# A nanobody against a recombinase family protein from Anaerotignum

Target sequence: MQRHIPLGYCVAQGKAQIDPENSQVVQAIYQAYDNGASCNAIAKDLTAKGIRTANQKAVWHCCMVGKILENKKYLGDGFYPKMIEEALFQRVQNRRKERAEKLGKSKHPKRA

Starting nanobody: QVQLVESGGGLVQAGGSLRLSCAASGFTYKDAYMRWYRQAPGKEREWVAAISTSSGNTYYADSVKGRFTISRDNAKNTVYLQMNSLKPEDTAVYYCNVSKGVLNIDSDLYWGQGTQVTVSA

Backbone model:
Amino acid sequence: MQRHIPLGYCVAQGKAQIDPENSQVVQAIYQAYDNGASCNAIAKDLTAKGIRTANQKAVWHCCMVGKILENKKYLGDGFYPKMIEEALFQRVQNRRKERAEKLGKSKHPKRA
Amino acid sequence: QVQLVESGGGLVQAGGSLRLSCAASGFTYKDAYMRWYRQAPGKEREWVAAISTSSGNTYYADSVKGRFTISRDNAKNTVYLQMNSLKPEDTAVYYCNVSKGVLNIDSDLYWGQGTQVTVSA
Repeated sequence: MQRHIPLGYCVAQGKAQIDPENSQVVQAIYQAYDNGASCNAIAKDLTAKGIRTANQKAVWHCCMVGKILENKKYLGDGFYPKMIEEALFQRVQNRRKERAEKLGKSKHPKRA
Repeated sequence: QVQLVESGGGLVQAGGSLRLSCAASGFTYKDAYMRWYRQAPGKEREWVAAISTSSGNTYYADSVKGRFTISRDNAKNTVYLQMNSLKPEDTAVYYCNVSKGVLNIDSDLYWGQGTQVTVSA
């Protein structure tokens, strides 16, 4: 099976279960983004802390953080237990939308 | 043995101002991320504002943007929250928190005891 289990879950006895250690990481990623941190800042901090990706890689990139922030499995479904509260998830989507609109309106700063 | 002590809370009428302080000691992080949270009775703790101690970048929840200002005095290792145009819905216990980096992970996380802010109509 080549399907990836989202960070924060493990499969035991044919069931998805919360991985206590990595679920705290997922919670922290959502909270940091809600608190104003960029995906790039979150990725750098994850890397500096030695936290591994779901695929056990040592280096985080901002696109990996983005995939976690958009993943609806964290709201819970018939297989994955709920991990992220709906209000927090929605605030994060709203902030992602706002930031995407700002980047689309940019003039010429050298970096953002 | 990081210690965080909040102060500056009190009773104020709507439209008034308060300045909260969070004094840190035992703090060794160069790139810390200091935050204010608040918790109203019967509600979950919510994030209010954050400041990076190295860059000075500041961040605010939508509910307080334009009314609250977070700042830091590097010499005193103290973070401030200037709260203007206070509303009754700002009534809460305000907590200071610090972590290494932007992630709020338990092993690198410290909280103060909180200071009460009460805003009357």

The site centers on the target's helical stretches Gln24–Asn35 and Ala41–Lys49 and the short loop between them. The nanobody's CDR3 lies against these helices, while CDR1, CDR2 and the framework gather around target Asp34, Asn35 and Gly36. Numbering runs sequentially along each chain, not by an antibody scheme.

Every structure and binding outcome here comes from computation, not from experiment. Each mutant is made from, and compared with, the current lead, initially the starting nanobody.

## CDR1 and the target's Asn35

The first mutant changes Tyr33 to Gly, removing a side chain that hydrogen-bonds to the backbone of target Asn35. The predicted effect is negative. No reliable pose emerges, plausibly because glycine cannot reach that backbone and also loosens CDR1.

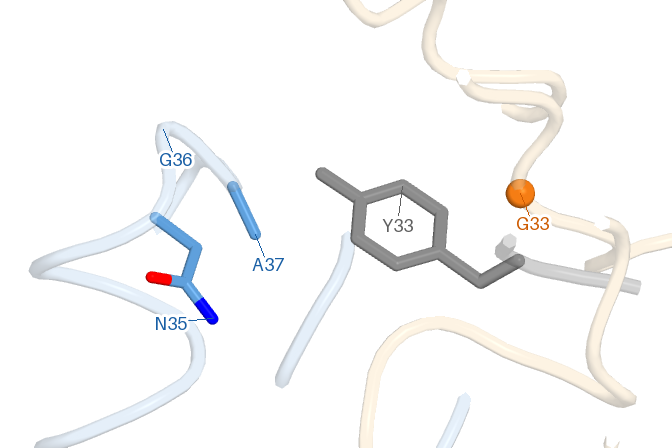
Tyr33 to Gly beside target Asn35, Gly36 and Ala37, with the old side chain gray, the new one orange and target residues blue. In every panel, a dashed line is a polar contact in that particular model; some don't hold up in repeat predictions, and the text doesn't count them.

## CDR3 along the helices

Leu103 to Asp comes paired with Asp108 to Gln. Leu103 nestles among target Ala28, Ile29, Asp45, Leu46 and Lys49, with a backbone hydrogen bond to Asp45, and Asp108 forms a salt bridge with target Lys49. The pair is predicted to be severely damaging. The binder's placement becomes uncertain. Burying a carboxylate beside target Asp45 and giving up the salt bridge could both contribute.

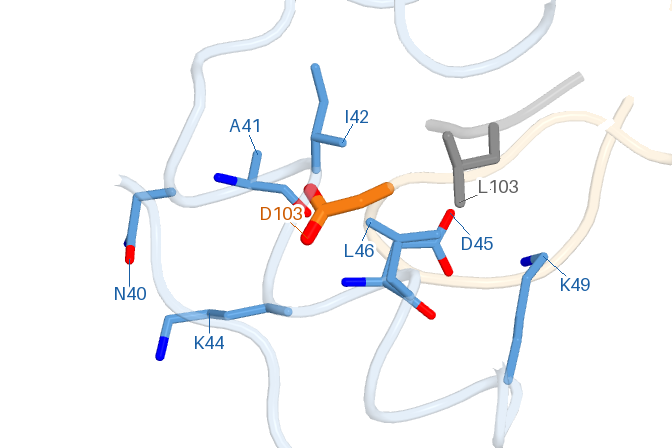
Leu103 to Asp, laid onto the earlier pose, near target Ile42, Asp45, Leu46 and Lys49.

Next come Lys100 to Pro and Ile105 to Asn. Both old residues meet target Lys49, Lys100 by a backbone hydrogen bond and Ile105 by packing. This mutant scores below the current lead and has no dependable pose. Proline may distort the loop and asparagine offers less nonpolar surface, but their effects cannot be separated.

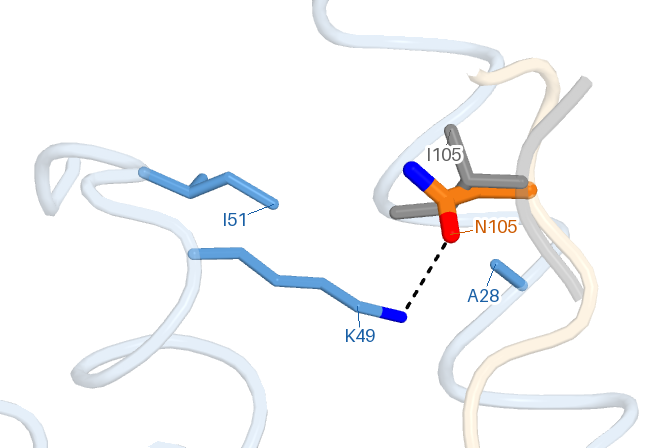
Ile105 to Asn near target Ala28, Lys49 and Ile51.

Asn104 to Pro replaces a residue that only grazes target Ala28. The calculation favors it, and it becomes the current lead. Pro104 rests on target Ala28 and Ala32. Elsewhere, binder Tyr59 gains packing on target Asn35, and Leu103 loses its packing on target Lys49. The compact, nonpolar ring probably suits the flat alanine surface and may steady the loop's turn.

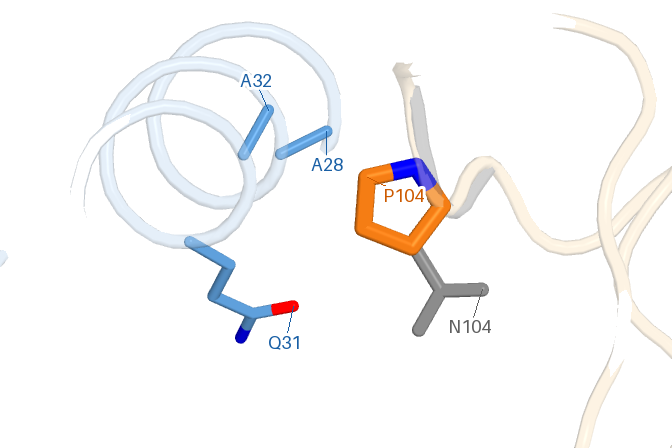
Asn104 to Pro beside target Ala28, Gln31 and Ala32.

Gly101 to Val and Pro104 to Trp are made together. Gly101 just brushes target Asp45 and Lys49, while Pro104 covers target Ala28 and Ala32. The combination is computed to be highly unfavorable. No trustworthy pose is found, and added bulk at either position could be prying the loop off the helices.

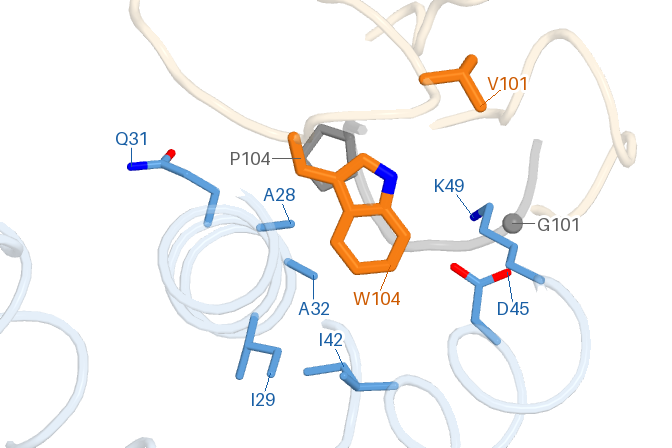
Pro104 to Trp and Gly101 to Val, with target Ala28, Ala32, Asp45 and Lys49.

Lys100 to Ile alters only the side chain of a residue whose backbone bonds to target Lys49. The calculation disfavors it. The bond survives, and a like-charge approach between binder Lys65 and target Arg95 disappears, so the contacts do not explain the decline. Isoleucine, like proline, may restrict the backbone here.

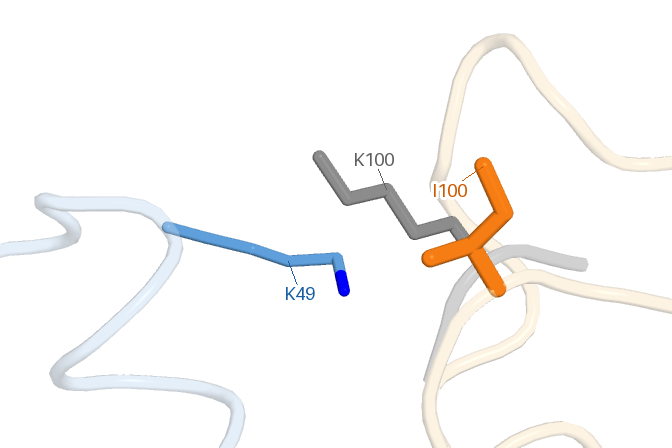
Lys100 to Ile beside target Lys49.

## CDR1 and CDR3 together

Arg35 to Thr accompanies Leu103 to Asn. Binder Arg35 hydrogen-bonds to target Asn35, and Leu103 sits among target Ala28, Ile29, Asp45 and Leu46. The predicted effect is strongly negative. The model cannot place this mutant with confidence. Threonine may be too short for the hydrogen bond, and asparagine too polar for the pocket.

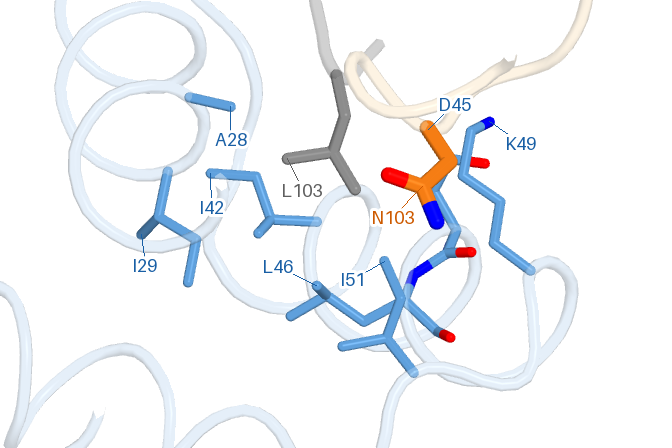
Leu103 to Asn, laid onto the earlier pose, among target Ala28, Ile29, Asp45 and Leu46.

## The CDR3 tip and its flanks

Ile105 to Leu reshapes a side chain that leans on target Lys49. It is predicted to be advantageous and joins Pro104 in the current lead. Leu105 reaches both Lys49 and Ala28 of the target, probably because branching farther from the backbone helps it span the two helices. Binder Tyr33 bonds to the target's Asn35 backbone, Tyr59 leaves Asn35, and Lys65 no longer approaches target Arg95.

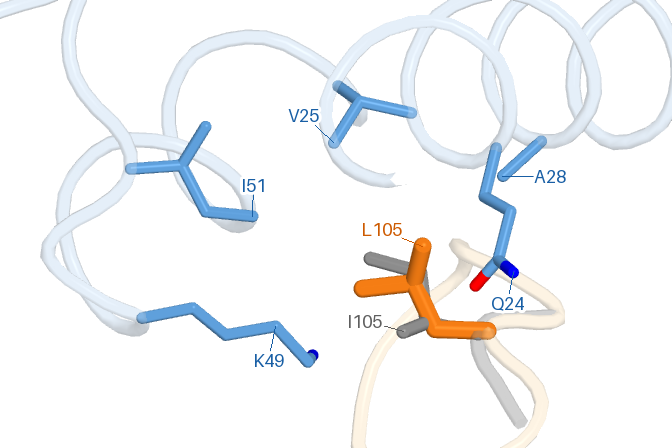
Ile105 to Leu near target Val25, Ala28, Lys49 and Ile51.

Gly101 to Ser adds a small side chain where the loop skims target Asp45 and Lys49. The mutant scores far below the current lead, with no convincing pose. Glycine probably allows a close approach or a backbone conformation that even serine cannot match.

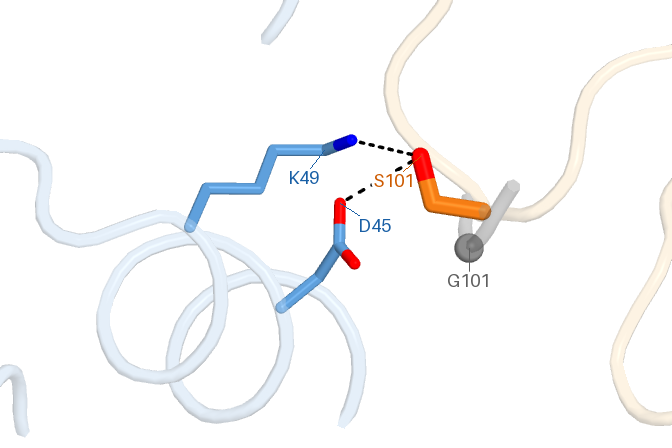
Gly101 to Ser beside target Asp45 and Lys49.

Leu103 to Gln puts an amide in place of the leucine held by target Ala28, Ile29, Asp45 and Leu46. This is computed to be very unfavorable, and the pose is uncertain. As a lone substitution, it shows that Leu103 matters in its own right. Like aspartate and asparagine, glutamine probably pays for burying polar atoms in a mostly hydrophobic pocket.

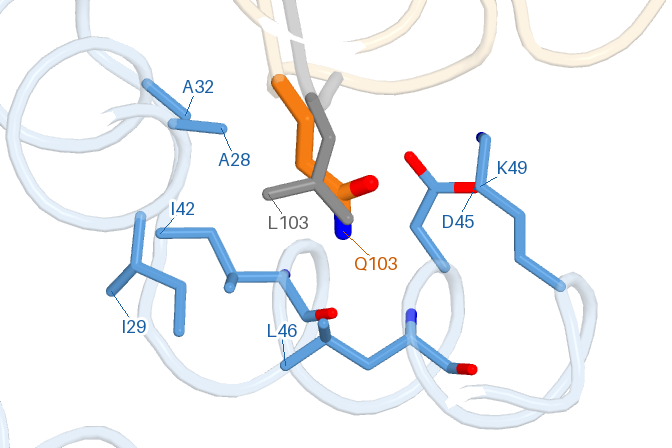
Leu103 to Gln, laid onto the earlier pose, among target Ala28, Ile29, Asp45 and Leu46.

Leu105 to Arg is combined with Asp106 to His. Leu105 bridges target Ala28 and Lys49, while Asp106 has only a glancing contact with target Gln24. The calculation strongly disfavors the pair and settles on no reliable pose. Arginine could repel target Lys49, though histidine may share the blame.

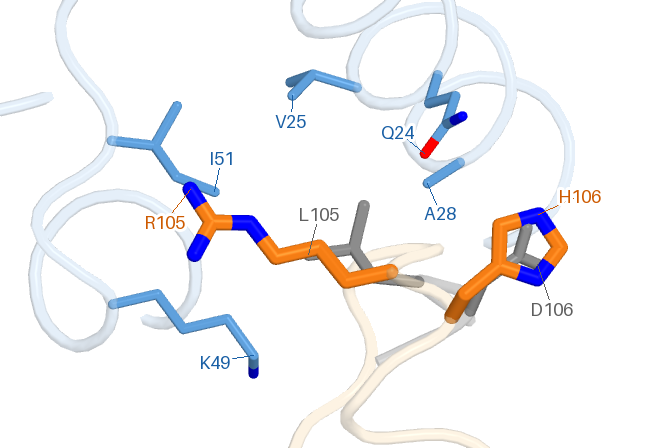
Leu105 to Arg and Asp106 to His, laid onto the earlier pose, near target Gln24, Ala28 and Lys49.

Leu109 to Gln changes a residue with no persistent target contact. It is predicted to be damaging. Gln109 also stays clear of the target. Binder Tyr37 loses its hydrogen bond to target Asn35, while Tyr59 gains packing on Asn35 and Pro104 on target Gln31. The cause may be indirect, with leucine helping to support CDR3.

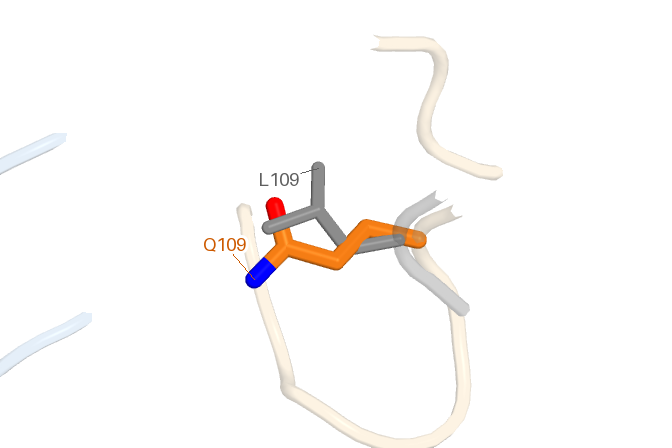
Leu109 to Gln, with no target residue close enough to be drawn.

## CDR2 and the target's Gly36

Tyr59 to Phe removes the hydroxyl from a ring that lies on target Gly36. The substitution is predicted to be tolerated, scoring about level, and is not carried forward. Phe59 packs on target Asn35 and Gly36, while binder Tyr37 loses its bond to Asn35. The hydroxyl appears dispensable.

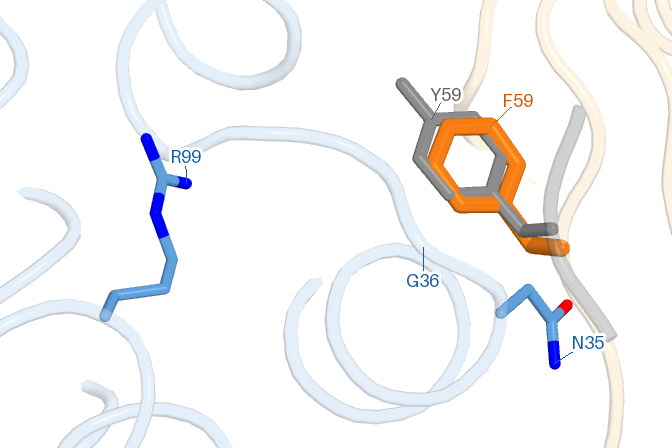
Tyr59 to Phe near target Asn35, Gly36 and Arg99.

## The CDR3 turn

Pro104 to Leu exchanges the ring on target Ala28 and Ala32 for a larger, flexible side chain. The predicted effect is sharply negative. Leu104 makes only fleeting contact with target Ala28, Gln31 and Asn35. Binder Tyr33 and Arg35 lose their hydrogen bonds to target Asn35, and Lys100 loses its bond to target Lys49. New contacts, from Tyr59 to the target's Gly36 backbone and from Val102 to target Ala32, do not compensate. Proline's shape, more than hydrophobicity alone, seems to keep the interface aligned.

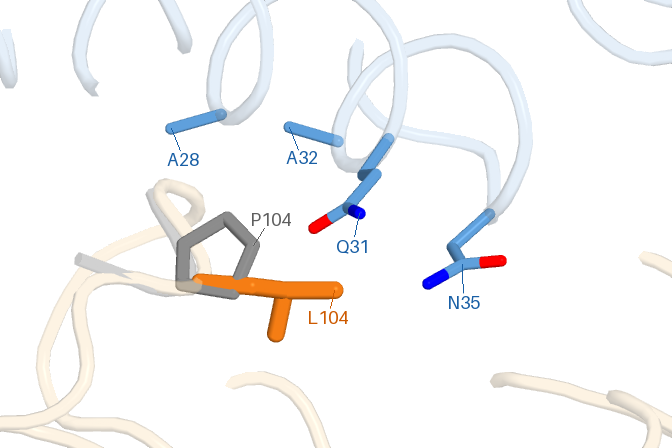
Pro104 to Leu beside target Ala28, Gln31, Ala32 and Asn35.

Gly101 to Phe introduces an aromatic ring where glycine lightly touches target Asp45 and Lys49. It is predicted to be severely damaging and yields no credible pose. With the serine and the valine-containing mutants, this suggests that the position accommodates side chains poorly, whether polar or nonpolar.

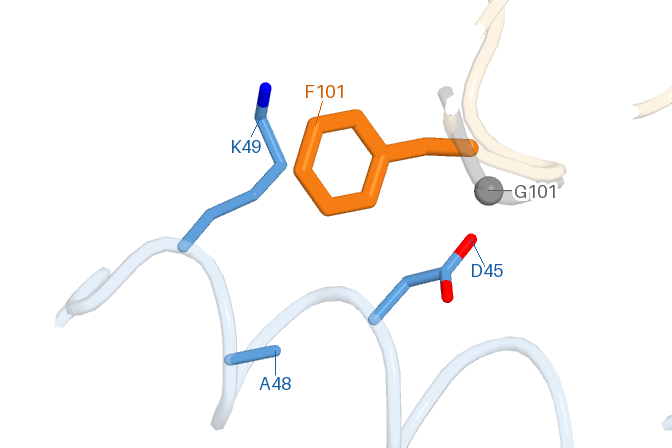
Gly101 to Phe near target Asp45, Ala48 and Lys49.

## CDR1 and CDR2 together

Thr28 to Asp is paired with Tyr59 to Phe. Thr28 has no stable target contact, and Tyr59 rests on target Gly36. The mutant scores above the current lead, and both substitutions are kept. Phe59 now packs on target Lys110 and Ala112 as well as Gly36, while Asp28 remains off the interface. Since Phe59 alone made no real difference, Asp28 seems to contribute, by itself or jointly. Long-range attraction to the positively charged target is possible, but no contact explains its role.

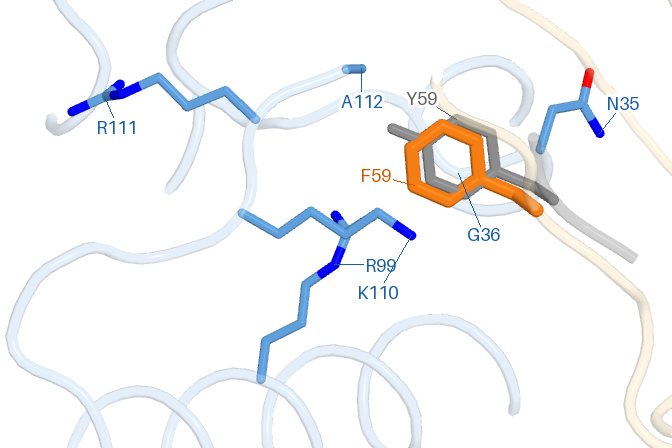
Tyr59 to Phe near target Asn35, Gly36, Lys110, Arg111 and Ala112.

## The complete interface

This last mutant is the best overall, carrying Thr28 to Asp, Tyr59 to Phe, Asn104 to Pro and Ile105 to Leu. It scores far above the starting nanobody, and its interface is predicted with confidence.

Final nanobody: QVQLVESGGGLVQAGGSLRLSCAASGFDYKDAYMRWYRQAPGKEREWVAAISTSSGNTFYADSVKGRFTISRDNAKNTVYLQMNSLKPEDTAVYYCNVSKGVLPLDSDLYWGQGTQVTVSA

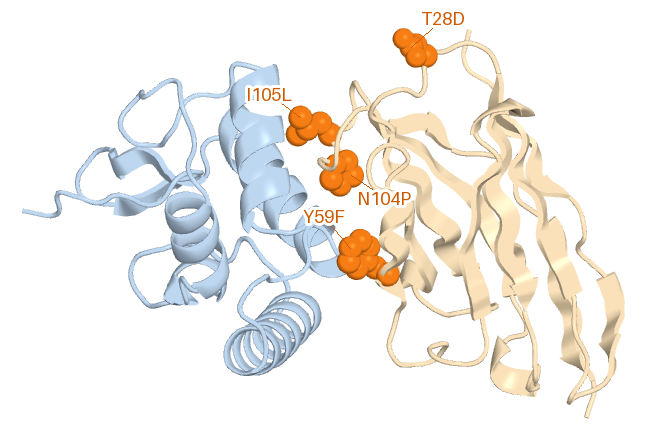
The final complex, with the target pale blue, the binder pale orange and side chains that differ from the start as orange spheres.

The predictions favor a snug, nonpolar CDR3 tip on the target's helices. Binder Leu103 fills the pocket at target Ala28, Ile29 and Leu46, Pro104 covers target Ala28, Gln31 and Ala32, and Leu105 spans target Ala28 and Lys49. Binder Val102, never varied, packs on target Ala37, Ala41 and Ile42. Around this core, the backbones of Val102 and Leu103 bond to target Asp45, while the Lys100 backbone and the Asp108 carboxylate hold target Lys49.

A second anchor is target Asn35, which hydrogen-bonds with binder Tyr33, Arg35 and Tyr37 and packs against Trp47. Either aromatic ring tried at binder position 59 covers target Gly36. In the final model, Phe59 also meets the target's C-terminal tail, where binder Asn57 and Thr58 bond to target Arg111 and Lys110, respectively.

The calculations argue against polar residues at binder position 103, side chains at 101, a bulkier replacement for Pro104 and stripping Tyr33 to glycine. They also favor keeping Lys100 and Leu109, whose side chains appear to matter without directly gripping the target.